The surface this nanobody covers on the bleomycin resistance protein from Bacteroidota is made mostly of β-strands and their adjoining loops. Aromatic side chains lie across the strands, with charged residues and exposed backbone alongside.

The target sequence is: MPAIIPVLRVFDYDKIIEFYVKWMDFSVEWEYRPEDAPFYMQISLRGSLINLSQHHGDCSPGARIIISDFEGLEAYHRSLLEKQYRFMRPGLDRLEWDRNTLAMSVIDPFYNTIEFNEKIEKE

The starting nanobody is: EVQLLESGGGEVQPGGSLRLSCAASGFTLSKYIMSWYRQAPGKQREWVSVILLGDITLYAESVKGRFTISRDNAKNTLYLQMSSLRAEDTAVYYCARNDVKIGQRTKVSWGQGTLVTVKP

A model of the two together, with the target as the first chain:
């Protein structure tokens, strides 16, 4: 079964670890980090895979991706705030065009945007 | 025991083509990140190409558009198709298996190399 894996342009290994791994709780699936060439990584969160590329020309910076149907988004948002990440305190709001969807957006150190959303069912 | 055996090197005229092979034994090649390096006389070994998990391929700028890395999982063999060869491509070419340790620089298991000579 085919799958989509976005490739995000990144520039700094330590900033990736701080943002994605230490703060956002992504796991590293594998990494290729040679002494004499740019690195490449695959990370995951709840089965969603993202590739991160330091290779010049591999992809453009400033991508935007949406991870939909993120179960437990309110609890996840609370956990991120409790870690007190130095550079961002994301909000959690209903989408203006879909009031039954909660969304949280984060922007990584390389201007890639990740939105998390979850349908909320009331009544 | 992990072994990597390169072959297919030789002499070639400028503009010519060669295909290098790396027969792997002691492990399943498709489950590892595999790469090619080269070392010209008196120079440091340099990275040439890699095939990552999921068959993502990347190349050094000096070879991009001229070299193609690939593998044949049924034969447990890694390839480097080289075309438009130049004198500066003269080197011993090494097949490498990349042993991934998260949070560390990639450790490498090396083959013995195969010599490619591009005649002036």
């Amino acid at each position: 079964m085919p799958a989509i894996i976005p490739v995000l342009r990144v520039f700094d290994y330590d900033k990736i670890i701080e943002f994605y791994v230490k703060w956002m709780d992504f796991s590293v699936e594998w990494e290729y980090r040679p002494e004499d060439a740019p690195f490449y990584m695959q990370i995951s969160l709840r089965g969603s895979l993202i590739n991160l590329s330091q290779h010049h020309g591999d992809c453009s910076p400033g991508a935007r991706i949406i991870i939909s149907d993120f179960e437990g988004l309110e609890a996840y948002h609370r956990s991120l705030l409790e870690k007190q990440y130095r550079f961002m305190r994301p909000g959690l709001d209903r989408l203006e065009w879909d009031r039954n969807t909660l969304a949280m957006s984060v922007i990584d150190p390389f201007y890639n945007t990740i939105e998390f959303n979850e349908k909320i069912e009331k009544e | 025991e992990v072994q990597l055996l390169e072959s297919g090197g030789g002499e070639v005229q400028p503009g010519g083509s060669l295909r290098l092979s790396c027969a792997a034994s002691g492990f399943t090649l498709s489950k590892y990140i595999m790469s090619w390096y080269r070392q010209a006389p008196g120079k440091q070994r340099e990275w040439v190409s890699v095939i990552l998990l999921g068959d993502i391929t990347l190349y050094a700028e000096s070879v991009k558009g001229r070299f193609t890395i690939s593998r044949d999982n049924a034969k447990n063999t890694l390839y480097l198709q080289m075309s438009s060869l130049r004198a500066e491509d003269t080197a011993v070419y090494y097949c490498a298996r990349n042993d991934v340790k998260i949070g560390q620089r990639t450790k490498v298991s090396w083959g013995q190399g195969t010599l490619v000579t591009v005649k002036p």

Every structure and change in binding described here is predicted, and none is measured. Numbering runs sequentially along each chain, without an antibody scheme, and residues belong to the binder unless marked as the target's.

At the start, I33 in CDR1 and V50, L52, L53, I56 and L58 in CDR2 cover the target's W30, Y32 and Y40, helped by framework W47. CDR3 runs along target residues E31 to E35. This is our first working design, the best so far, on which each new design is built and against which it is judged.

With L52K and Q104L in place, the target is predicted to be engaged far worse. L52 normally lies against target W30, Y32 and Y40, while Q104 in CDR3 only grazes the surface. The variant cannot be placed reliably. Burying a charged lysine among aromatic rings is the likelier cost, though the two edits are not separated.

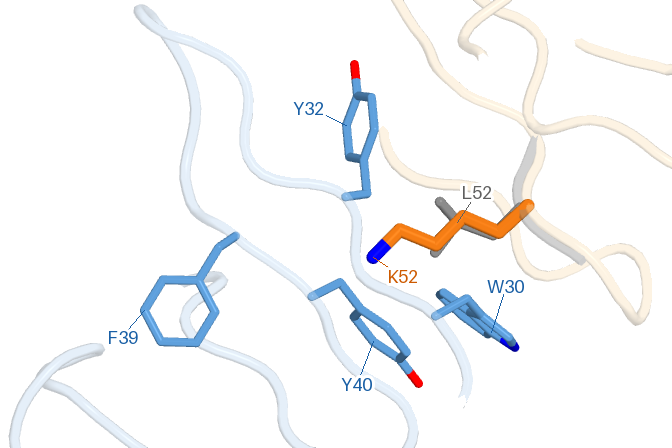
L52K laid onto the earlier pose, with the old side chain gray, the new one orange, and target W30, Y32, F39 and Y40 blue. Each close-up shows one of several predicted models, with close polar atoms joined by dashes; the text counts only contacts that most of the models share.

The next design carries N98A, I102P, G103A and V108F, all in CDR3, and predicted binding is enhanced. A98 keeps the contact with target Y32, and F108 reaches target Y32 and P34, where valine had no lasting contact. Meanwhile, P102 lets go of target V28, and A103 loses a backbone hydrogen bond to target E31. W47 trades its hydrogen bond to target Y32 for contact with target P38. No single edit can take the credit, and all four enter the working design.

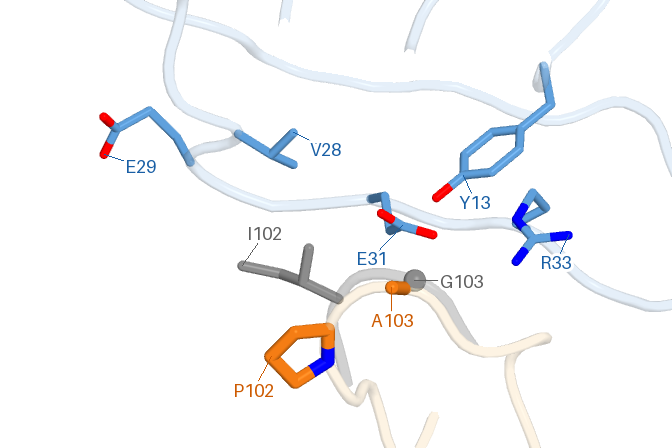
G103A and I102P beside target Y13, V28, E29, E31 and R33.

For the A103Y, T106W variant, the computed result is a large loss of binding. A103 only brushes the target, but T106 rests on target Y32 and R33 and hydrogen-bonds to the latter's backbone. No dependable pose emerges. Tryptophan lacks threonine's hydroxyl, and two bulky rings may keep CDR3 from lying close.

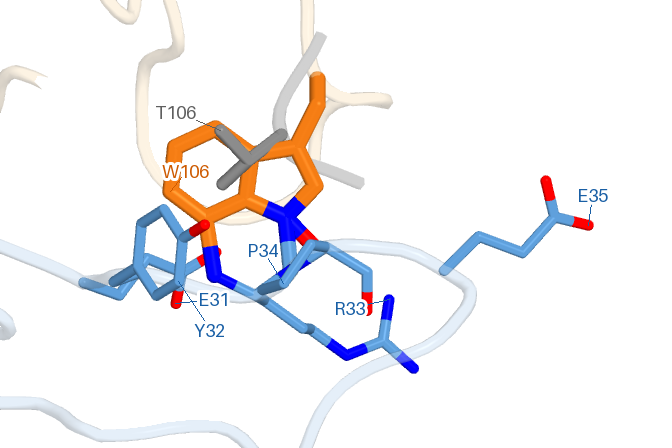
T106W beside target residues E31 to E35.

With L53V, V100Y, Q104R and R105M, modelled engagement is far poorer. V53 still meets target W30, Y100 makes no lasting contact, and R104 gains a backbone hydrogen bond to target R33. M105 stays against target R33 and E35 but gives up arginine's salt bridge to E35 and its hydrogen bond to the target's P34 backbone. Those polar losses may matter, as may framework Y37 moving its hydrogen bond from target D36 to Y32.

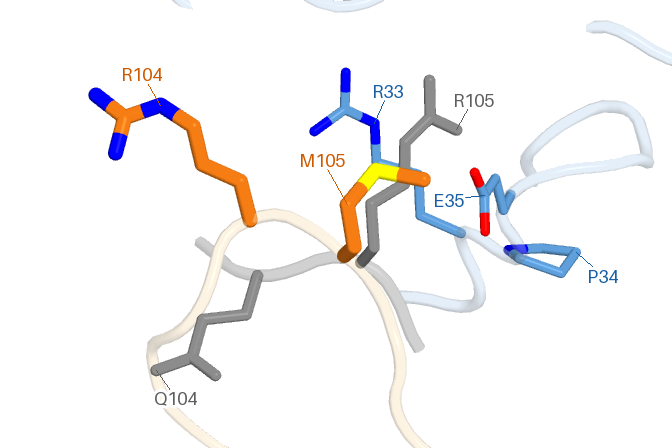
R105M and Q104R with target R33, P34 and E35.

The edits L52M and F108L diminish predicted binding. Methionine touches the same target rings as leucine did, whereas L108 falls away from target Y32 and P34, and T106 picks up contact with that proline. Either the more flexible side chain at 52 or the lost packing at 108 could contribute.

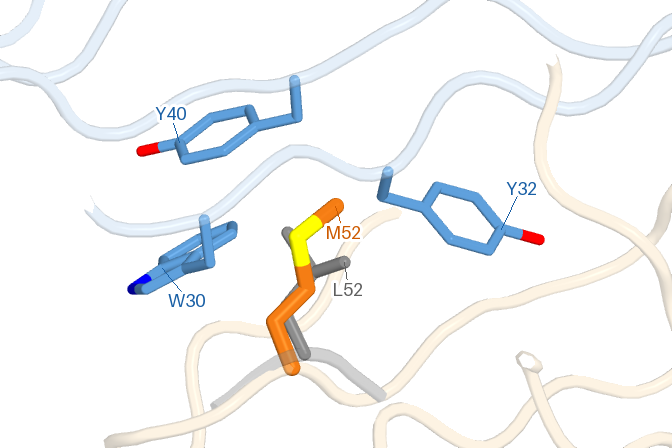
L52M among target W30, Y32 and Y40.

For L53I with A98D, the prediction is a large loss relative to the working design. L53 ordinarily leans on target W30 and A98 on target Y32, but this variant finds no convincing placement. Aspartate would press a negative charge against an aromatic ring, probably at the cost of shedding water. Isoleucine's different branching may add to the trouble.

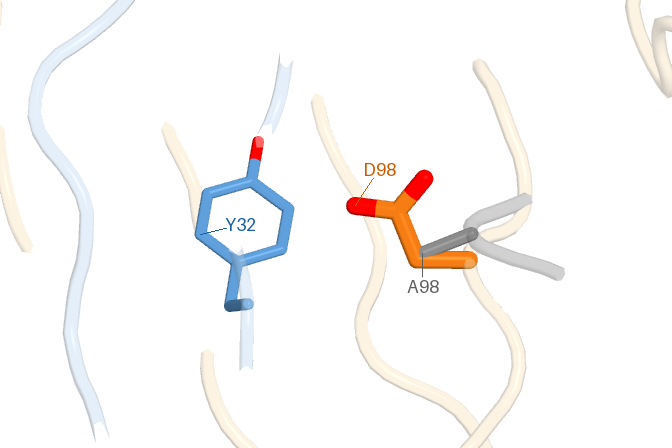
A98D laid onto the earlier pose, next to target Y32.

With A98L and V100G in place, binding is expected to be far weaker. The modelled complex is too uncertain to show new contacts. Leucine may fit poorly where alanine sits against target Y32, while glycine replaces a valine that skims target E31 and could loosen CDR3.

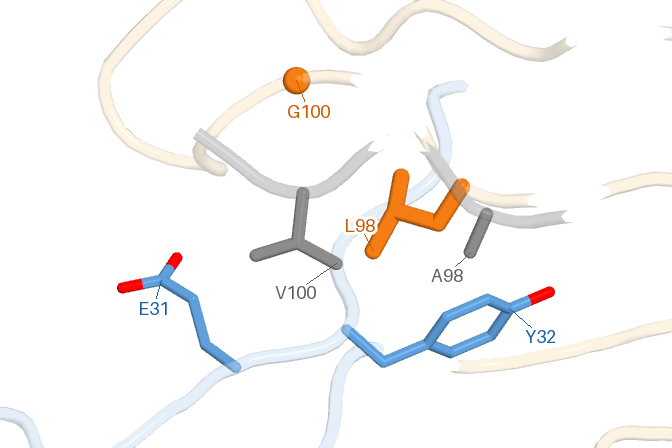
A98L and V100G near target E31 and Y32.

A design combining I33F, I56L, L58S and Q104Y has sharply diminished predicted binding. Three edits disturb the hydrophobic face: I33 over target W30 and Y32, I56 on target Y40, and L58 across target Y40, H55 and D58. Phenylalanine might crowd one side while serine leaves a gap on the other, but there is no trustworthy pose to check.

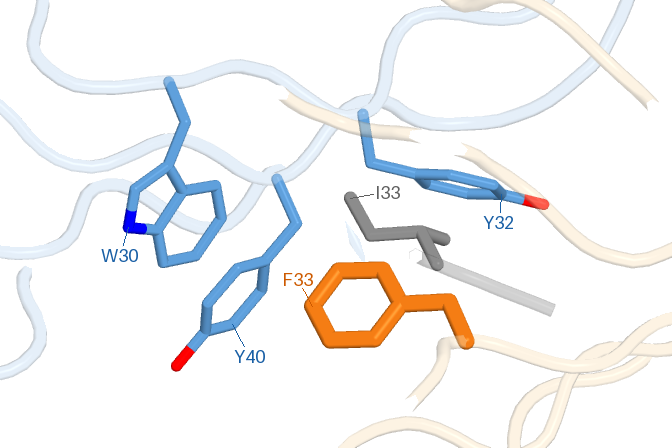
I33F with target W30, Y32 and Y40.

When binding is computed for S35E with L58Y, the result is a large loss. S35 in CDR1 sits just within reach of target Y32, so glutamate could push a charge into the interface. Tyrosine may also outgrow leucine's place by target Y40 and H55. Both remain inferences, since the binder's position is unresolved.

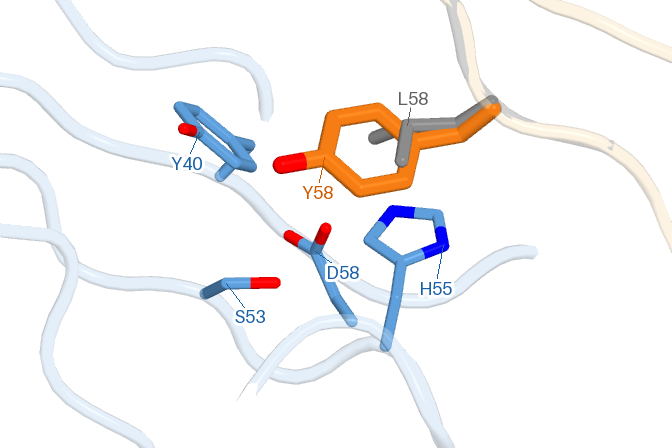
L58Y laid onto the earlier pose, with target Y40, S53, H55 and D58.

With I56A and A98V, the target is predicted to be held far less well. No reliable complex is obtained. Alanine removes most of the side chain that covers target Y40, and valine adds a branch beside target Y32, so the pair plausibly underfills one spot and crowds another.

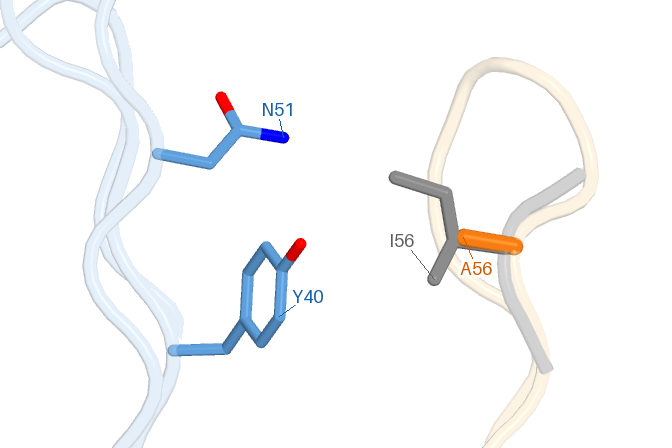
I56A laid onto the earlier pose, near target Y40 and N51.

Pairing L58F with F108L reduces modelled binding. F58 keeps leucine's target partners, yet L52 and L53 part from target W30, and I56 from target Y40. L108 again makes no lasting contact. The larger ring at 58 may lever CDR2 away, which is why an edit's neighbours deserve inspection too.

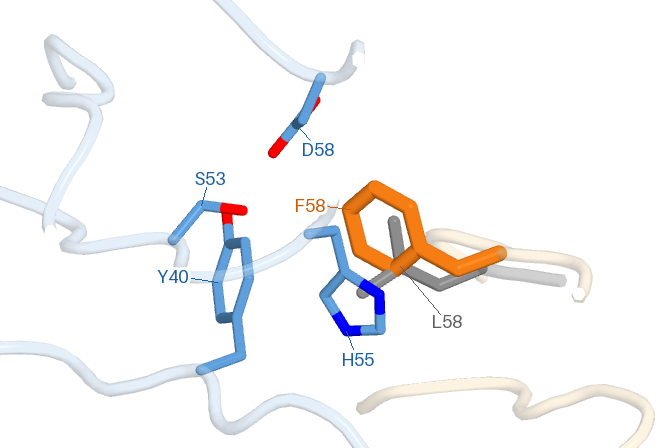
L58F against target Y40, S53, H55 and D58.

For T106W with F108M, the predicted outcome is a large loss. The replaced residues both touch target Y32, and T106 also bonds to the target's R33 backbone. Both designs containing T106W lack a credible pose despite different companion edits, which points toward the tryptophan without isolating it.

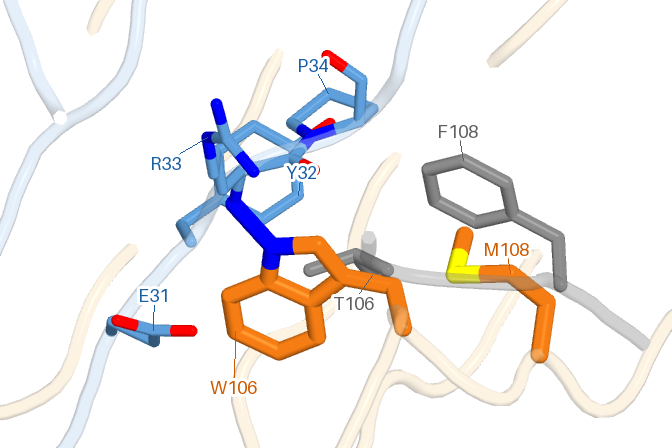
T106W and F108M along target E31, Y32, R33 and P34.

With T106N and F108Y in place, computed engagement is far worse. These look like gentler edits, but the binder again has no settled position. Asparagine can form hydrogen bonds, yet may miss threonine's geometry at target R33. Tyrosine adds a hydroxyl that would need room near target Y32 and P34.

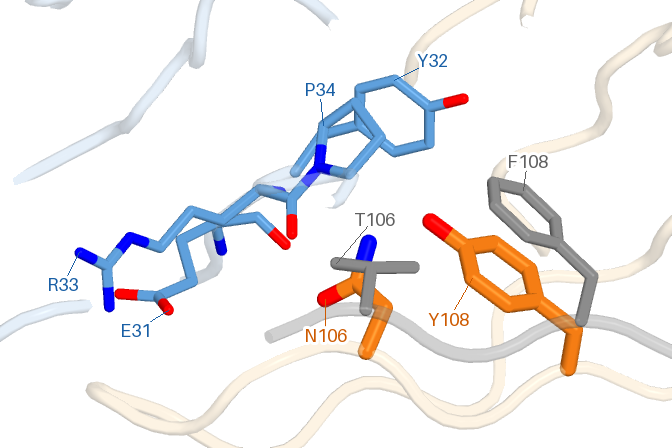
T106N and F108Y along target E31, Y32, R33 and P34.

The edits V100S and P102I enhance predicted binding. Restoring isoleucine recovers the hydrophobic contact with target V28 and removes proline's constraint on the backbone. S100, like valine, only skims target E31. Elsewhere, S35 gains a hydrogen bond to target Y32, and Y37 loses packing against target D36. The recovered contact is a plausible cause, and both edits join the working design.

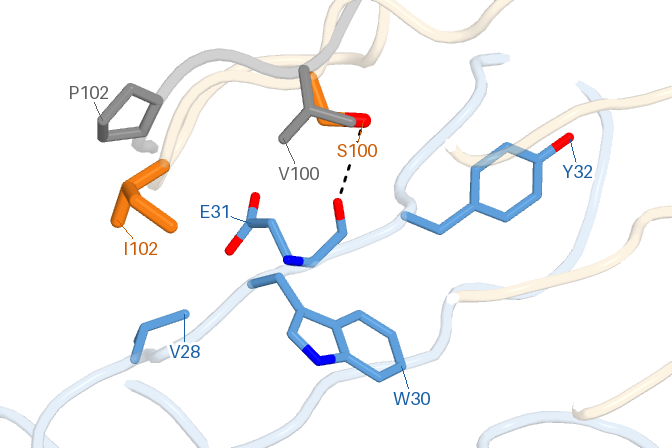
P102I and V100S with target V28, W30, E31 and Y32.

For A103G with F108E, the computed result is a gain over the working design. Alanine's backbone by now bonds to target E31, and glycine's bonds to both target E31 and R33. E108 retains only a light touch on target Y32 and P34, so a ring is not essential here. L58 regains target D58, while S35 loses its hydrogen bond. Glycine's flexibility may let the loop fit more closely, though glutamate could also contribute. Both edits are carried forward.

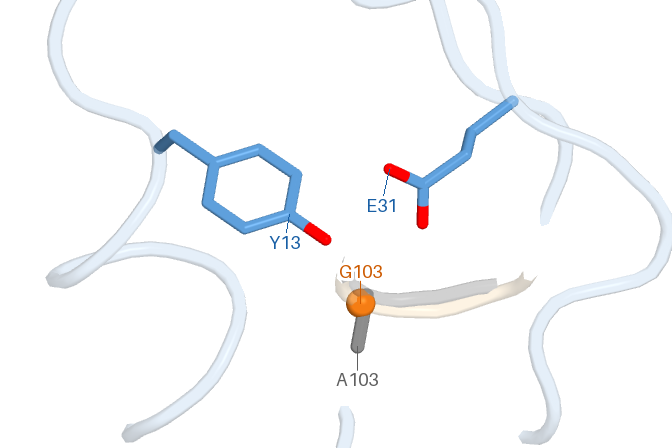
A103G near target Y13 and E31.

With L52I and I102L, the target is predicted to be engaged less well. These edits only move a branch point, yet I52 loses target Y32, and L102 keeps target V28 but exchanges target W30 for E31. I33 and L53 also leave target W30. Shape appears to matter as well as hydrophobicity.

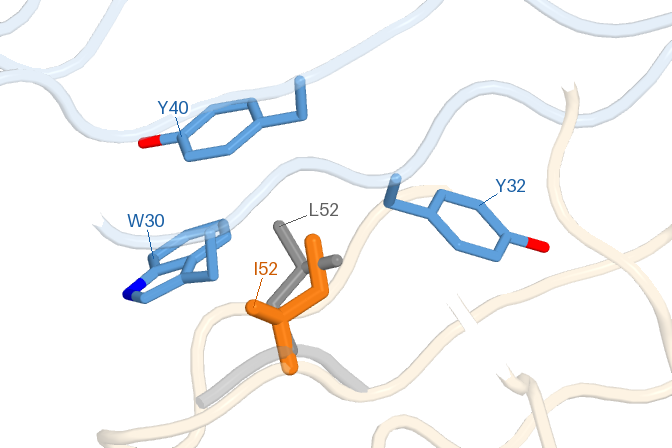
L52I among target W30, Y32 and Y40.

Combining I33Y and G103A greatly diminishes expected binding. Y33 touches target Y32 but no longer W30, which L53 also releases, and A103 drops the backbone bond to target R33. New contacts, including I56 with target W30 and a hydrogen bond from E108 to target Y32, apparently fail to compensate.

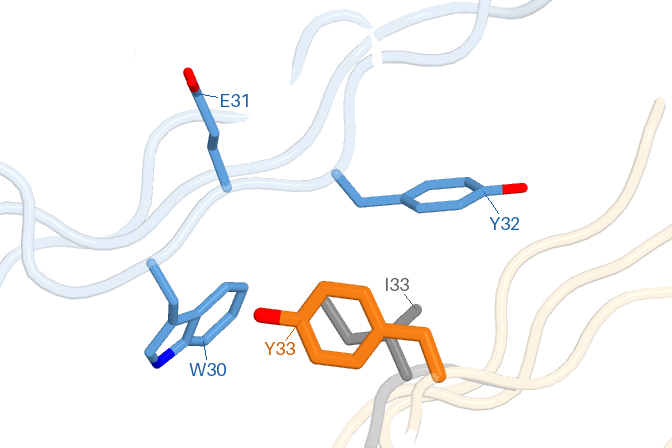
I33Y beside target W30, E31 and Y32.

For S35V with I56D, the modelled result is a large loss. Aspartate puts a charge where isoleucine covered target Y40, and valine removes a small polar group near target Y32. Either could upset the aromatic patch, but the placement is too uncertain to tell.

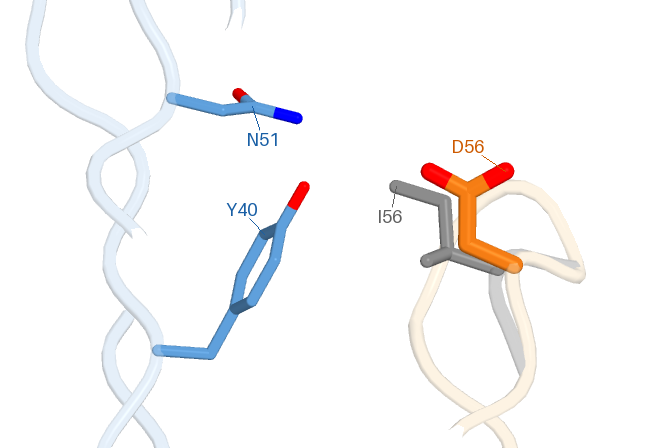
I56D laid onto the earlier pose, near target Y40 and N51.

The best design overall is the one produced by A103G and F108E. It differs from the start by N98A, V100S and V108E, has a confidently modelled interface, and is predicted to bind far better.

Its sequence is: EVQLLESGGGEVQPGGSLRLSCAASGFTLSKYIMSWYRQAPGKQREWVSVILLGDITLYAESVKGRFTISRDNAKNTLYLQMSSLRAEDTAVYYCARADSKIGQRTKESWGQGTLVTVKP

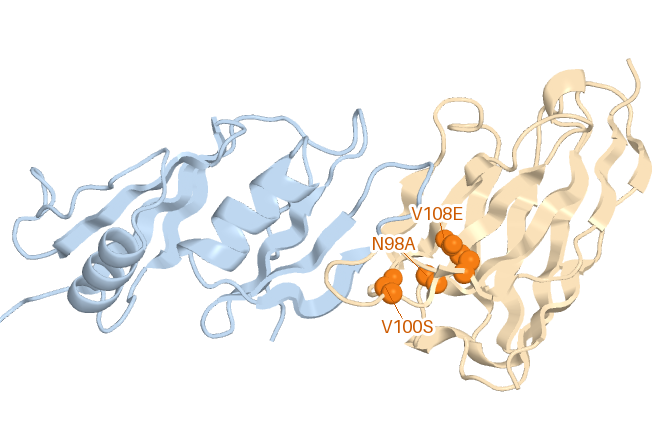
The final complex, with the target pale blue, the binder pale orange and side chains that differ from the start as orange spheres.

The predictions favor a binder that covers the target's W30, Y32 and Y40 with closely fitted aliphatic side chains: I33, V50, L52, L53, I56 and L58, supported by W47. In CDR3, they favor small residues at 98 and 100, with alanine against target Y32 and serine bonding to the target's E31 backbone in the final model. Isoleucine suits 102, over target V28 and W30. G103, R105 and T106 supply hydrogen bonds along target E31 to P34, while position 108 can accept glutamate.

The predictions disfavor designs with charges at 35, 52, 56 or 98, aromatic rings at 33, 58 or 103, branched hydrophobic residues at 98, or replacements for T106. Because these edits all came with others, each warning is an inference, but together they suggest preserving both the snug hydrophobic face and the backbone bonds beside it.